The target is a thioesterase from Mycobacteriaceae, possibly just one domain of it, and the binder is a 122-residue nanobody. All structures and binding effects here come from computation, not from measurement.

Target sequence: MSGYWKAVEVAIPVNMHPVHINSFVTAEIHMLARRAGETVADVRIGAPREPRGDFIAWSASYLPARQMIPA

Starting nanobody: QVQLQESGGGLVQAGGSLRLSCAVSGSTFEEYTMGWYRQAPGKQREFVASILISGFTTYRDSVKGRFTISRDNAKNTVYLQMNSLKPEDTAVYYCNALRSIRPAGGPAGEYWGQGTQVTVSS

This is the structural model for those sequences.
């Protein structure tokens, strides 16, 4: 078990074309990490999970790189 | 505890415009995918538009080109600009907040506003 990877689920519209899943999940993770003051070294996209209305949860994990600290 | 408050509804003539707002309090707005839904009398609630935390937007086909969803993270507010309104757009419009990312196995976070009436007269 890697202590570096964080496991998450990302809500993505159910009608999104499959070719976009990687980029959209990745973009959502980068935005969350940026809010927490982190950069992202890597993202691993998993499988879709249960739908919730017009969104479906995609399993994913990300590897934080370095916490960005304001000067 | 997330709370959503819609505003901006009203009566407007066909071809007109309205801008709906939804102010969010009680949590970190930037963690939520925001959406607009609507429900006309006797019909099921239907999806209108959504905007992800990354800024990606999606729309119901019947409103594409006429409606624009946007968000202002500084004001914790999501907007729906509705142009070229038609009588078919008459409905109660609801703001929705859905947690975009959660820890695996964590609780879902979905919240709804109380709705704002939009009436489009011919």
């Amino acid at each position: 078990m890697s202590g570096y990877w964080k496991a998450v689920e990302v809500a993505i519209p159910v009608n999104m074309h499959p070719v976009h899943i990687n980029s959209f999940v990745t973009a959502e993770i980068h935005m969350l990490a940026r809010r927490a003051g982190e950069t992202v070294a890597d993202v691993r996209i998993g499988a879709p999970r249960e739908p919730r209305g017009d969104f479906i949860a995609w399993s994913a994990s990300y590897l934080p790189a370095r916490q960005m600290i304001p000067a | 505890q997330v709370q959503l408050q819609e505003s901006g509804g009203g009566l407007v003539q066909a071809g007109g415009s309205l801008r709906l707002s939804c102010a969010v309090s009680g949590s970190t707005f930037e963690e939520y995918t925001m959406g607009w839904y609507r429900q006309a009398p006797g019909k099921q609630r239907e999806f209108v538009a959504s905007i992800l935390i990354s800024g990606f937007t999606t729309y119901r086909d019947s409103v594409k080109g006429r409606f624009t969803i946007s968000r202002d993270n500084a004001k914790n507010t999501v907007y729906l600009q509705m142009n070229s309104l038609k009588p078919e757009d008459t409905a109660v419009y609801y703001c929705n907040a859905l947690r975009s990312i959660r820890p695996a196995g964590g609780p879902a976070g979905e919240y709804w506003g109380q709705g704002t009436q939009v009436t489009v007269s011919s």

Numbering runs sequentially along each chain, without an antibody scheme. Residues are the nanobody's unless assigned to the target.

In the starting model, CDR3 runs along a target strand, with Ser100, Arg102 and Ala104 making backbone hydrogen bonds to target Ala11, Glu9 and Ala7. Ile101 reaches between that strand and a helix. CDR2 rests on the helix around target Phe24 and Glu28, while Glu30 in CDR1 forms a salt bridge with target Arg35. Framework residues Tyr37 and Phe47 meet target Asp54.

Each variant is built on and compared with the template, the best design so far.

## Variant 1: positions 98 and 105

With p.Leu98Tyr + p.Gly105Tyr, the modelled interface is essentially unchanged. In CDR3, Tyr98 keeps leucine's contacts with target Ala11 and Phe55 and extends to target Arg52. Gly105 only grazed target Glu9, and Tyr105 finds no steady partner. The added rings bring no net benefit, and neither is kept.

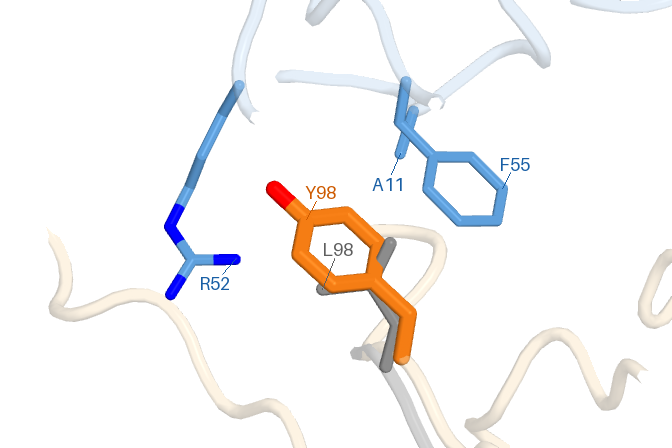
The p.Leu98Tyr swap near target Ala11, Arg52 and Phe55, with the old side chain gray, the new one orange and target residues blue. Each close-up shows one of several predicted models, with close polar atoms joined by dashes; the description keeps to bonds found in a majority of the models.

## Variant 2: position 58

The swap p.Thr58Val leaves the modelled interaction about as strong. Replacing the hydroxyl with a methyl shifts this CDR2 residue from target Pro13 to target Met16 and Phe24. Elsewhere, Arg45 gains a salt bridge to target Asp54 while Tyr37 loses its hydrogen bond there. Such changes may offset each other, and Thr58 stays.

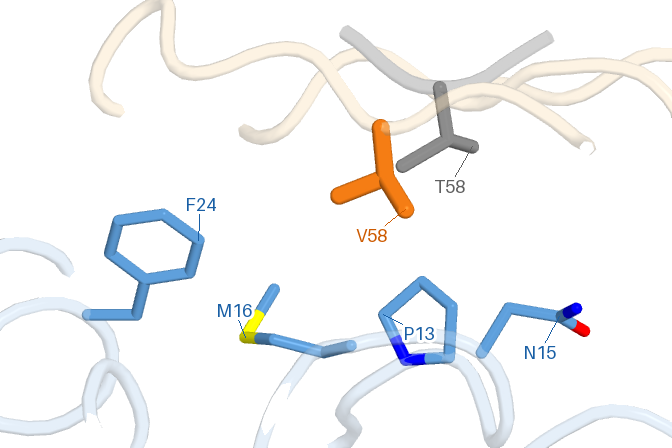
The p.Thr58Val swap beside target Pro13, Asn15, Met16 and Phe24.

## Variant 3: position 54

After p.Ser54Ala, the modelled interface improves. This CDR2 residue gives up its side-chain hydrogen bond to target Glu28 but keeps the backbone one, along with its contact with target Ala27. Glu31 and Ile53 also gain contact with target Leu32. A partly buried hydroxyl may cost more in lost hydration than its bond repays. This variant becomes the template.

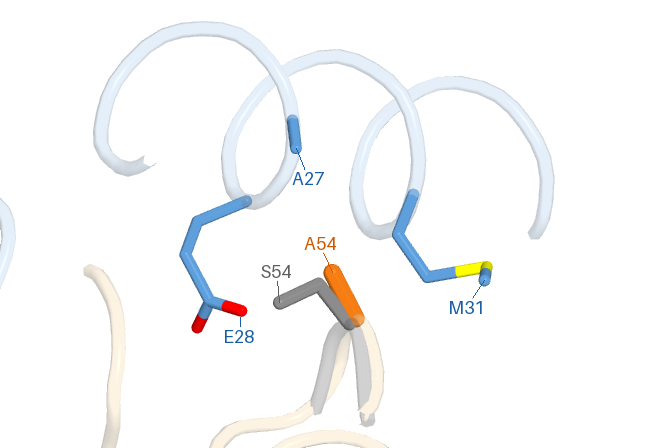
The p.Ser54Ala swap with target Ala27, Glu28 and Met31.

## Variant 4: position 102

Introducing p.Arg102Lys makes no clear difference to the modelled interface. Lysine reproduces arginine's backbone pairing, side-chain contact and salt bridge with target Glu9. Either long, positive side chain seems to serve this part of CDR3, and the template retains arginine.

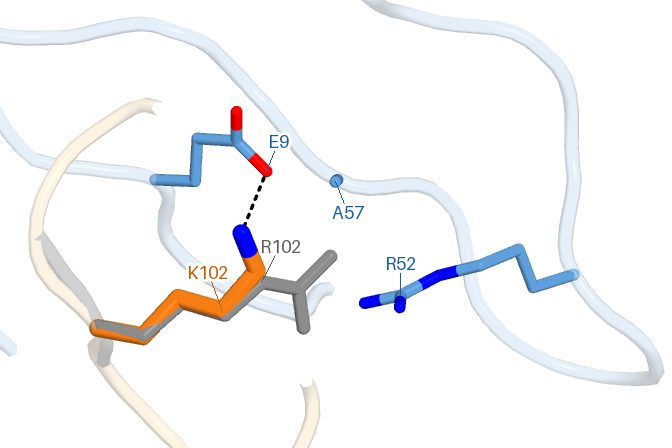
The p.Arg102Lys swap with target Glu9, Arg52 and Ala57.

## Variant 5: position 104

With p.Ala104Trp, the modelled interaction gets weaker. Like alanine, tryptophan lies against target Ala7 and pairs with its backbone, so the contacts do not explain the loss. The large ring finds no new partner and may be awkward to accommodate in this stretch of CDR3. Ala104 stays.

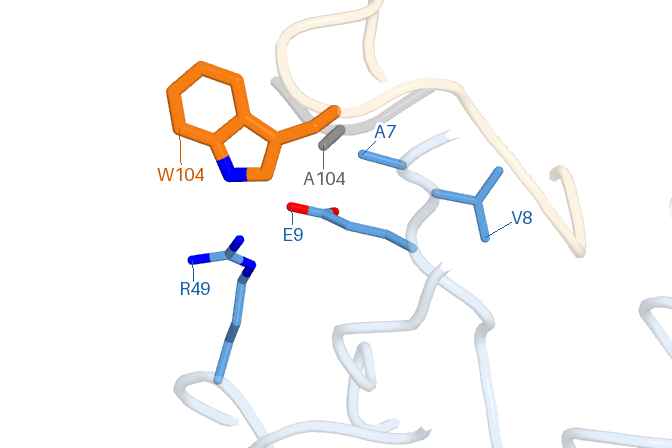
The p.Ala104Trp swap near target Ala7, Val8, Glu9 and Arg49.

## Variant 6: position 98

The modelled interface holds steady under p.Leu98Ile. Isoleucine, branched closer to the backbone, still touches target Phe55 but loses target Ala11. Meanwhile Leu52 and Thr58 reach target Met16, and Thr58 hydrogen-bonds to target Asn15. The site appears to accept different hydrophobic shapes, and leucine remains.

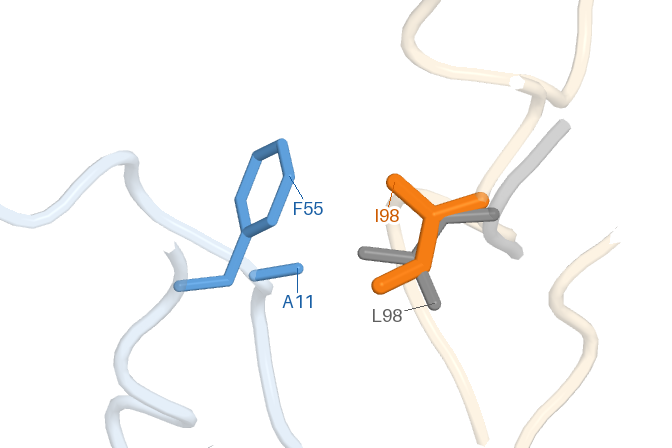
The p.Leu98Ile swap beside target Ala11 and Phe55.

## Variant 7: position 56

For p.Phe56Val, the modelled interaction is about the same. In CDR2, phenylalanine lay against target Phe24 and Ala27, whereas the shorter valine reaches only the former. Glu31 and Ile53 also lose contact with target Leu32. The ring seems to contribute less than its size suggests, though the template keeps it.

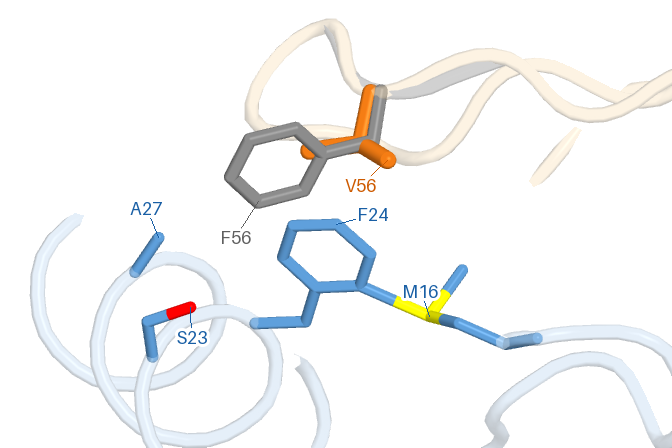
The p.Phe56Val swap with target Met16, Ser23, Phe24 and Ala27.

## Variant 8: position 52

On making p.Leu52Trp, the modelled interface deteriorates. Leucine sits in CDR2 between target Pro13 and Glu28, and tryptophan adds target Phe24 and Phe55 to those partners. However, Thr33, Ile53 and Phe56 lose their respective contacts with target Phe55, Leu32 and Ala27. The ring probably crowds its neighbours, which a new salt bridge from Glu110 to target Arg52 does not make up for. The swap is dropped.

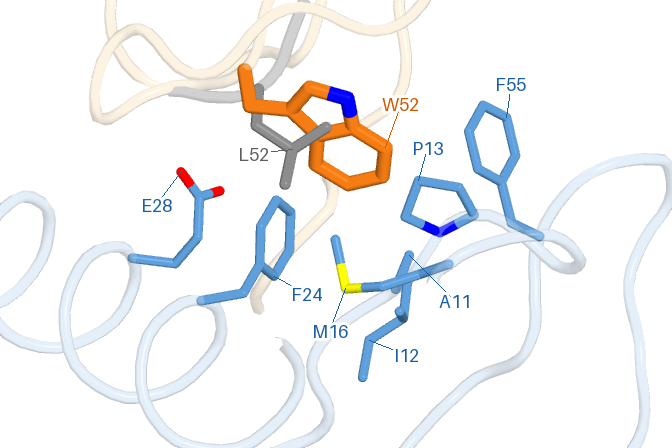
The p.Leu52Trp swap among target Pro13, Phe24, Glu28 and Phe55.

## Variant 9: position 101

With p.Ile101Val, the modelled interaction gets much stronger. Shorter by one carbon, valine no longer reaches target Ile29 but still nestles among target Val8, Val10, Glu28 and Leu32. Ala104 also gains contact with target Val8. Isoleucine may slightly overfill this largely hydrophobic groove, so that trimming it lets CDR3 settle against the strand. Val101 joins Ala54 in the template.

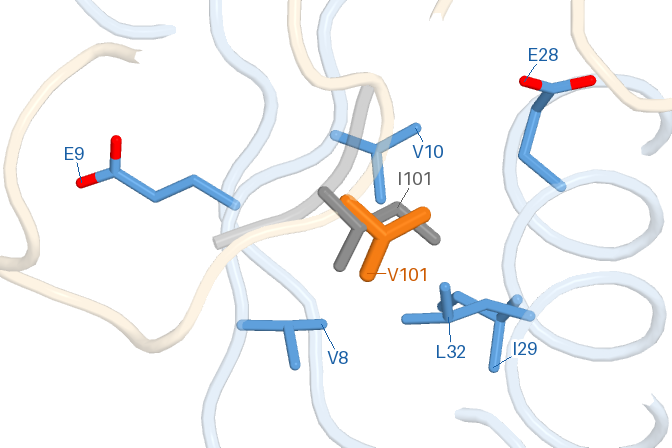
The p.Ile101Val swap among target Val8, Val10, Glu28, Ile29 and Leu32.

## Variant 10: position 27

The swap p.Ser27Glu has no evident effect on the modelled interface. Neither residue makes steady contact with the target from this CDR1 position, so the new charge has no partner there. Ser27 stays.

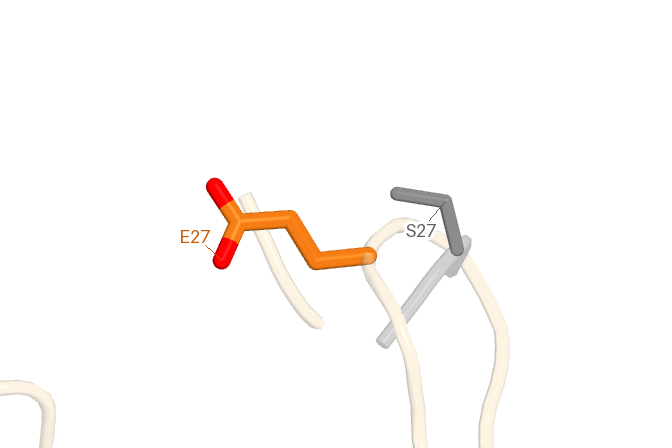
The p.Ser27Glu swap, with no target residue close enough to draw.

## Variant 11: position 31

Under p.Glu31Gln, the modelled interaction stays level. In the current template, this CDR1 glutamate touches target Leu32 and forms a salt bridge with target Arg35. Neutral glutamine loses the bridge and only brushes the leucine. The charge pair seems dispensable, perhaps because water competes for it, but Glu31 remains.

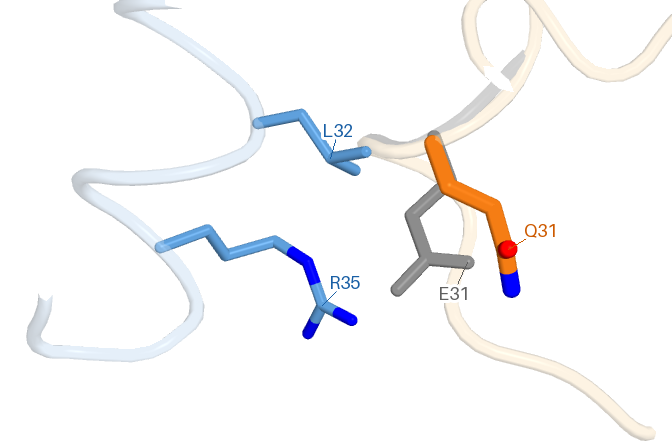
The p.Glu31Gln swap near target Leu32 and Arg35.

## Variant 12: positions 102 and 104

Combining p.Arg102Lys + p.Ala104Ser leaves the modelled interface much as it was. Lysine again preserves the salt bridge and backbone pairing with target Glu9. Serine keeps alanine's hold on target Ala7 and trades contact with target Val8 for a hydrogen bond to that residue's backbone. A small polar side chain appears tolerable where tryptophan was costly. Neither swap is adopted.

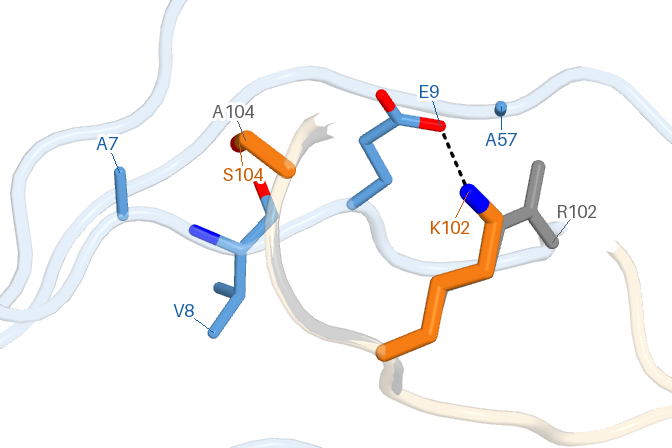
The p.Arg102Lys + p.Ala104Ser swaps along target Ala7, Val8 and Glu9.

## Variant 13: positions 100 and 103

With p.Ser100Arg + p.Pro103Ala, the modelled interface deteriorates sharply. The nanobody has no reliable predicted placement, so new contacts cannot be read. Ser100 had paired with the backbone of target Ala11 and hydrogen-bonded to target Glu28, while Pro103 only skimmed target Ala7 and Val8. Arginine may be too large despite the nearby negative charge, or losing proline may loosen CDR3. The effects cannot be separated, and both swaps are discarded.

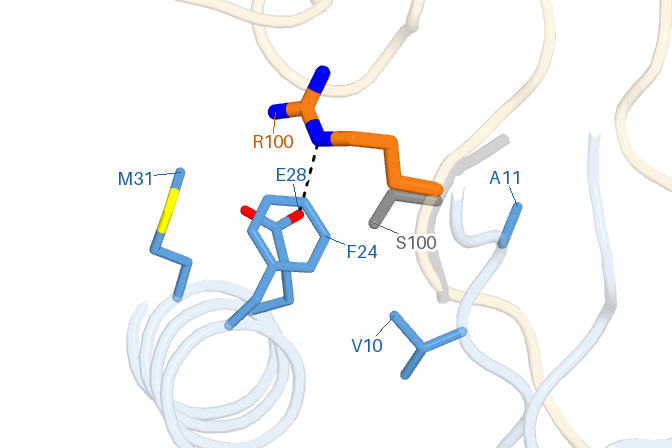
The p.Ser100Arg swap near target Val10, Ala11, Phe24, Glu28 and Met31.

## Variant 14: positions 58 and 100

Given p.Thr58Ser + p.Ser100Ala, the modelled interaction gets stronger. Ser58 keeps threonine's contact with target Pro13 and adds a hydrogen bond to target Asn15. Ala100 retains the backbone pairing with target Ala11 but gives up serine's bond to target Glu28, echoing the change at position 54. Tyr37 also sits less snugly against target Asp54. Either swap could account for the gain, and both enter the template.

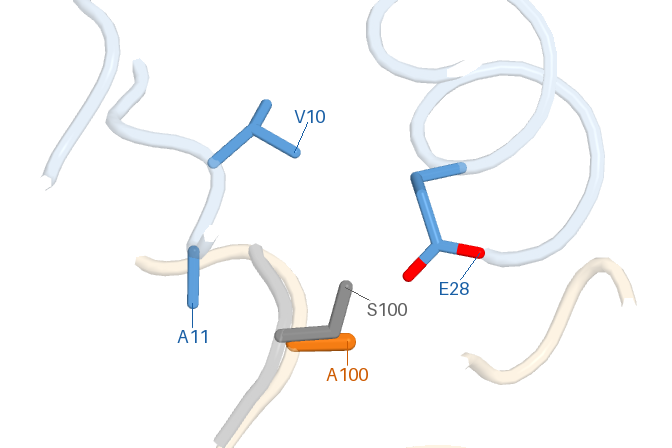
The p.Ser100Ala swap with target Val10, Ala11 and Glu28.

## Variant 15: positions 52 and 56

The pair p.Leu52Phe + p.Phe56Ile makes the modelled interaction weaker. Phe52 adds target Ile12, Phe24 and Phe55 to leucine's partners, while Ile56 keeps target Phe24 but loses target Pro13 and Met16. Among other shifts, Tyr37 loses its hydrogen bond to target Asp54, and Leu98 parts from target Ala11. Crowding at position 52 is plausible, though this pair cannot establish it. The template stands.

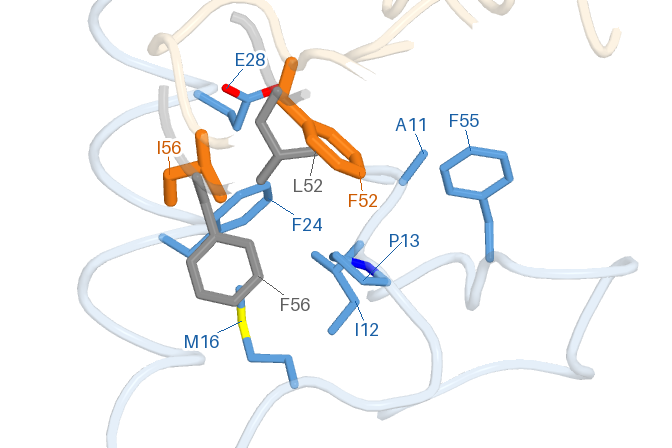
The p.Leu52Phe + p.Phe56Ile swaps around target Ile12, Pro13, Met16, Phe24 and Phe55.

## Variant 16: position 109

After p.Gly109Glu, the modelled interface is neither better nor worse. This CDR3 position has no lasting contact with the target before or after, which probably explains why it tolerates extra size and charge. Glycine stays.

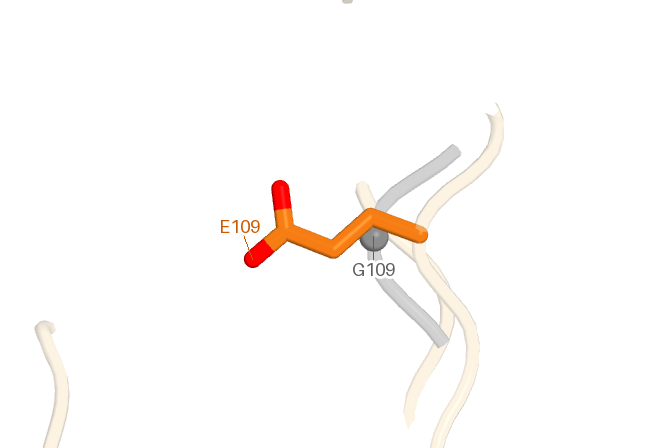
The p.Gly109Glu swap, with no target residue within drawing range.

## Variant 17: position 54

The modelled interaction holds level with p.Ala54Val. Valine keeps alanine's contacts with target Phe24 and Ala27 and its backbone hydrogen bond to target Glu28. It also leans on that glutamate and on target Met31. This helix face seems to accept either small nonpolar residue without rewarding the extra surface, so alanine remains.

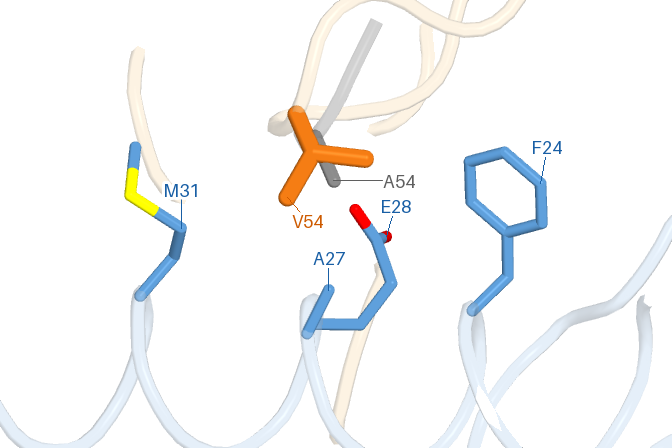
The p.Ala54Val swap against target Phe24, Ala27, Glu28 and Met31.

## Variant 18: position 52

With p.Leu52Phe alone, the modelled interface deteriorates. The ring keeps leucine's contacts with target Pro13 and Glu28 and adds target Phe24 and Phe55, but Tyr37 again loses its hydrogen bond to target Asp54. This swap could therefore account for the decline in variant 15. Together with the tryptophan result, it suggests that an aromatic ring here disturbs the surrounding fit. Leu52 stays.

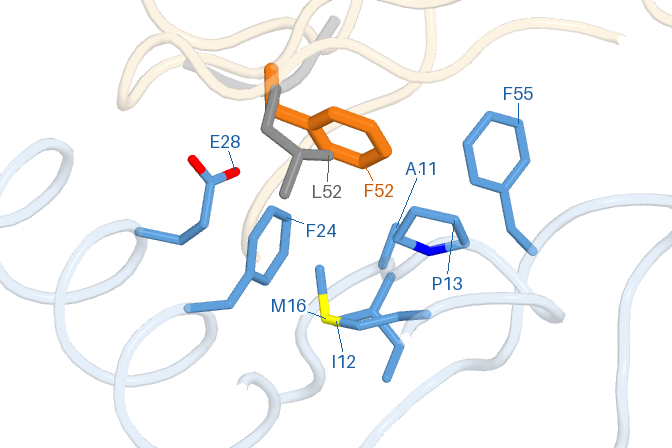
The p.Leu52Phe swap among target Pro13, Phe24, Glu28 and Phe55.

## Variant 19: positions 56 and 108

For p.Phe56Gly + p.Ala108Gln, the modelled interaction shows no clear change. Phe56 covered target Pro13, Met16 and Phe24, whereas glycine only grazes the last. In CDR3, Gln108 touches and hydrogen-bonds to target Arg52, where alanine had no steady contact. Tyr59 gains a backbone hydrogen bond to target Asn15, and Tyr37 loses its bond to target Asp54. Gains may balance losses, or the ring may matter little. Neither swap is kept.

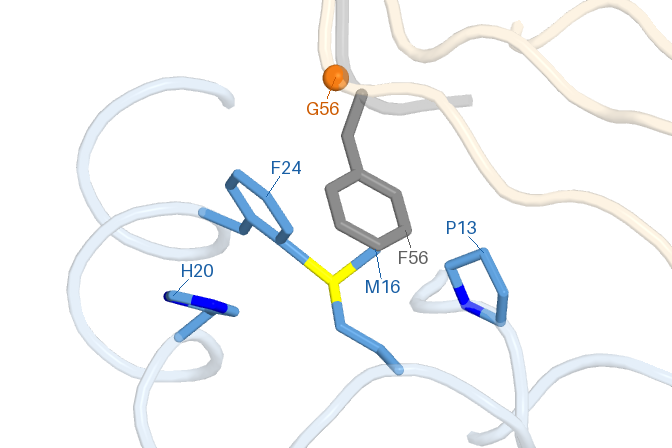
The p.Phe56Gly swap near target Pro13, Met16, His20 and Phe24.

## The resulting design

The best design is variant 14, carrying p.Ser54Ala + p.Thr58Ser + p.Ser100Ala + p.Ile101Val. Its modelled interaction is much stronger than that of the starting nanobody, and its interface is predicted with confidence.

Final nanobody: QVQLQESGGGLVQAGGSLRLSCAVSGSTFEEYTMGWYRQAPGKQREFVASILIAGFTSYRDSVKGRFTISRDNAKNTVYLQMNSLKPEDTAVYYCNALRAVRPAGGPAGEYWGQGTQVTVSS

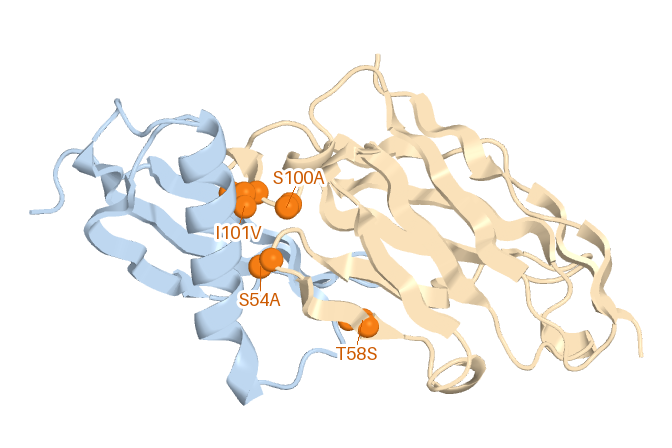
The whole final complex, with the target pale blue, the nanobody pale orange and side chains that differ from the start as orange spheres.

## What this target wants

The predictions favor a CDR3 whose backbone pairs with target Ala7, Glu9 and Ala11 through compact residues at positions 100 and 104 and a positive one at 102, either arginine or lysine. At 101, valine is strongly preferred to isoleucine for the groove between target strand and helix. Position 98 accepts varied hydrophobic side chains against target Phe55.

In CDR2, they favor leucine at 52 and a small nonpolar residue at 54, with the backbone at 53 and 54 bonding to target Glu28. Position 56 is permissive. Serine at 58, bonding to target Asn15, is supported only together with Ala100. Glu30 against target Arg35, and Tyr37 and Phe47 against target Asp54, complete the interface but were never swapped.

The models argue against aromatic rings at 52, tryptophan at 104, and Arg100 combined with Ala103. They offer no reward for added charge at 27 or 109. Overall, they favor a close fit from modest side chains over extra bulk.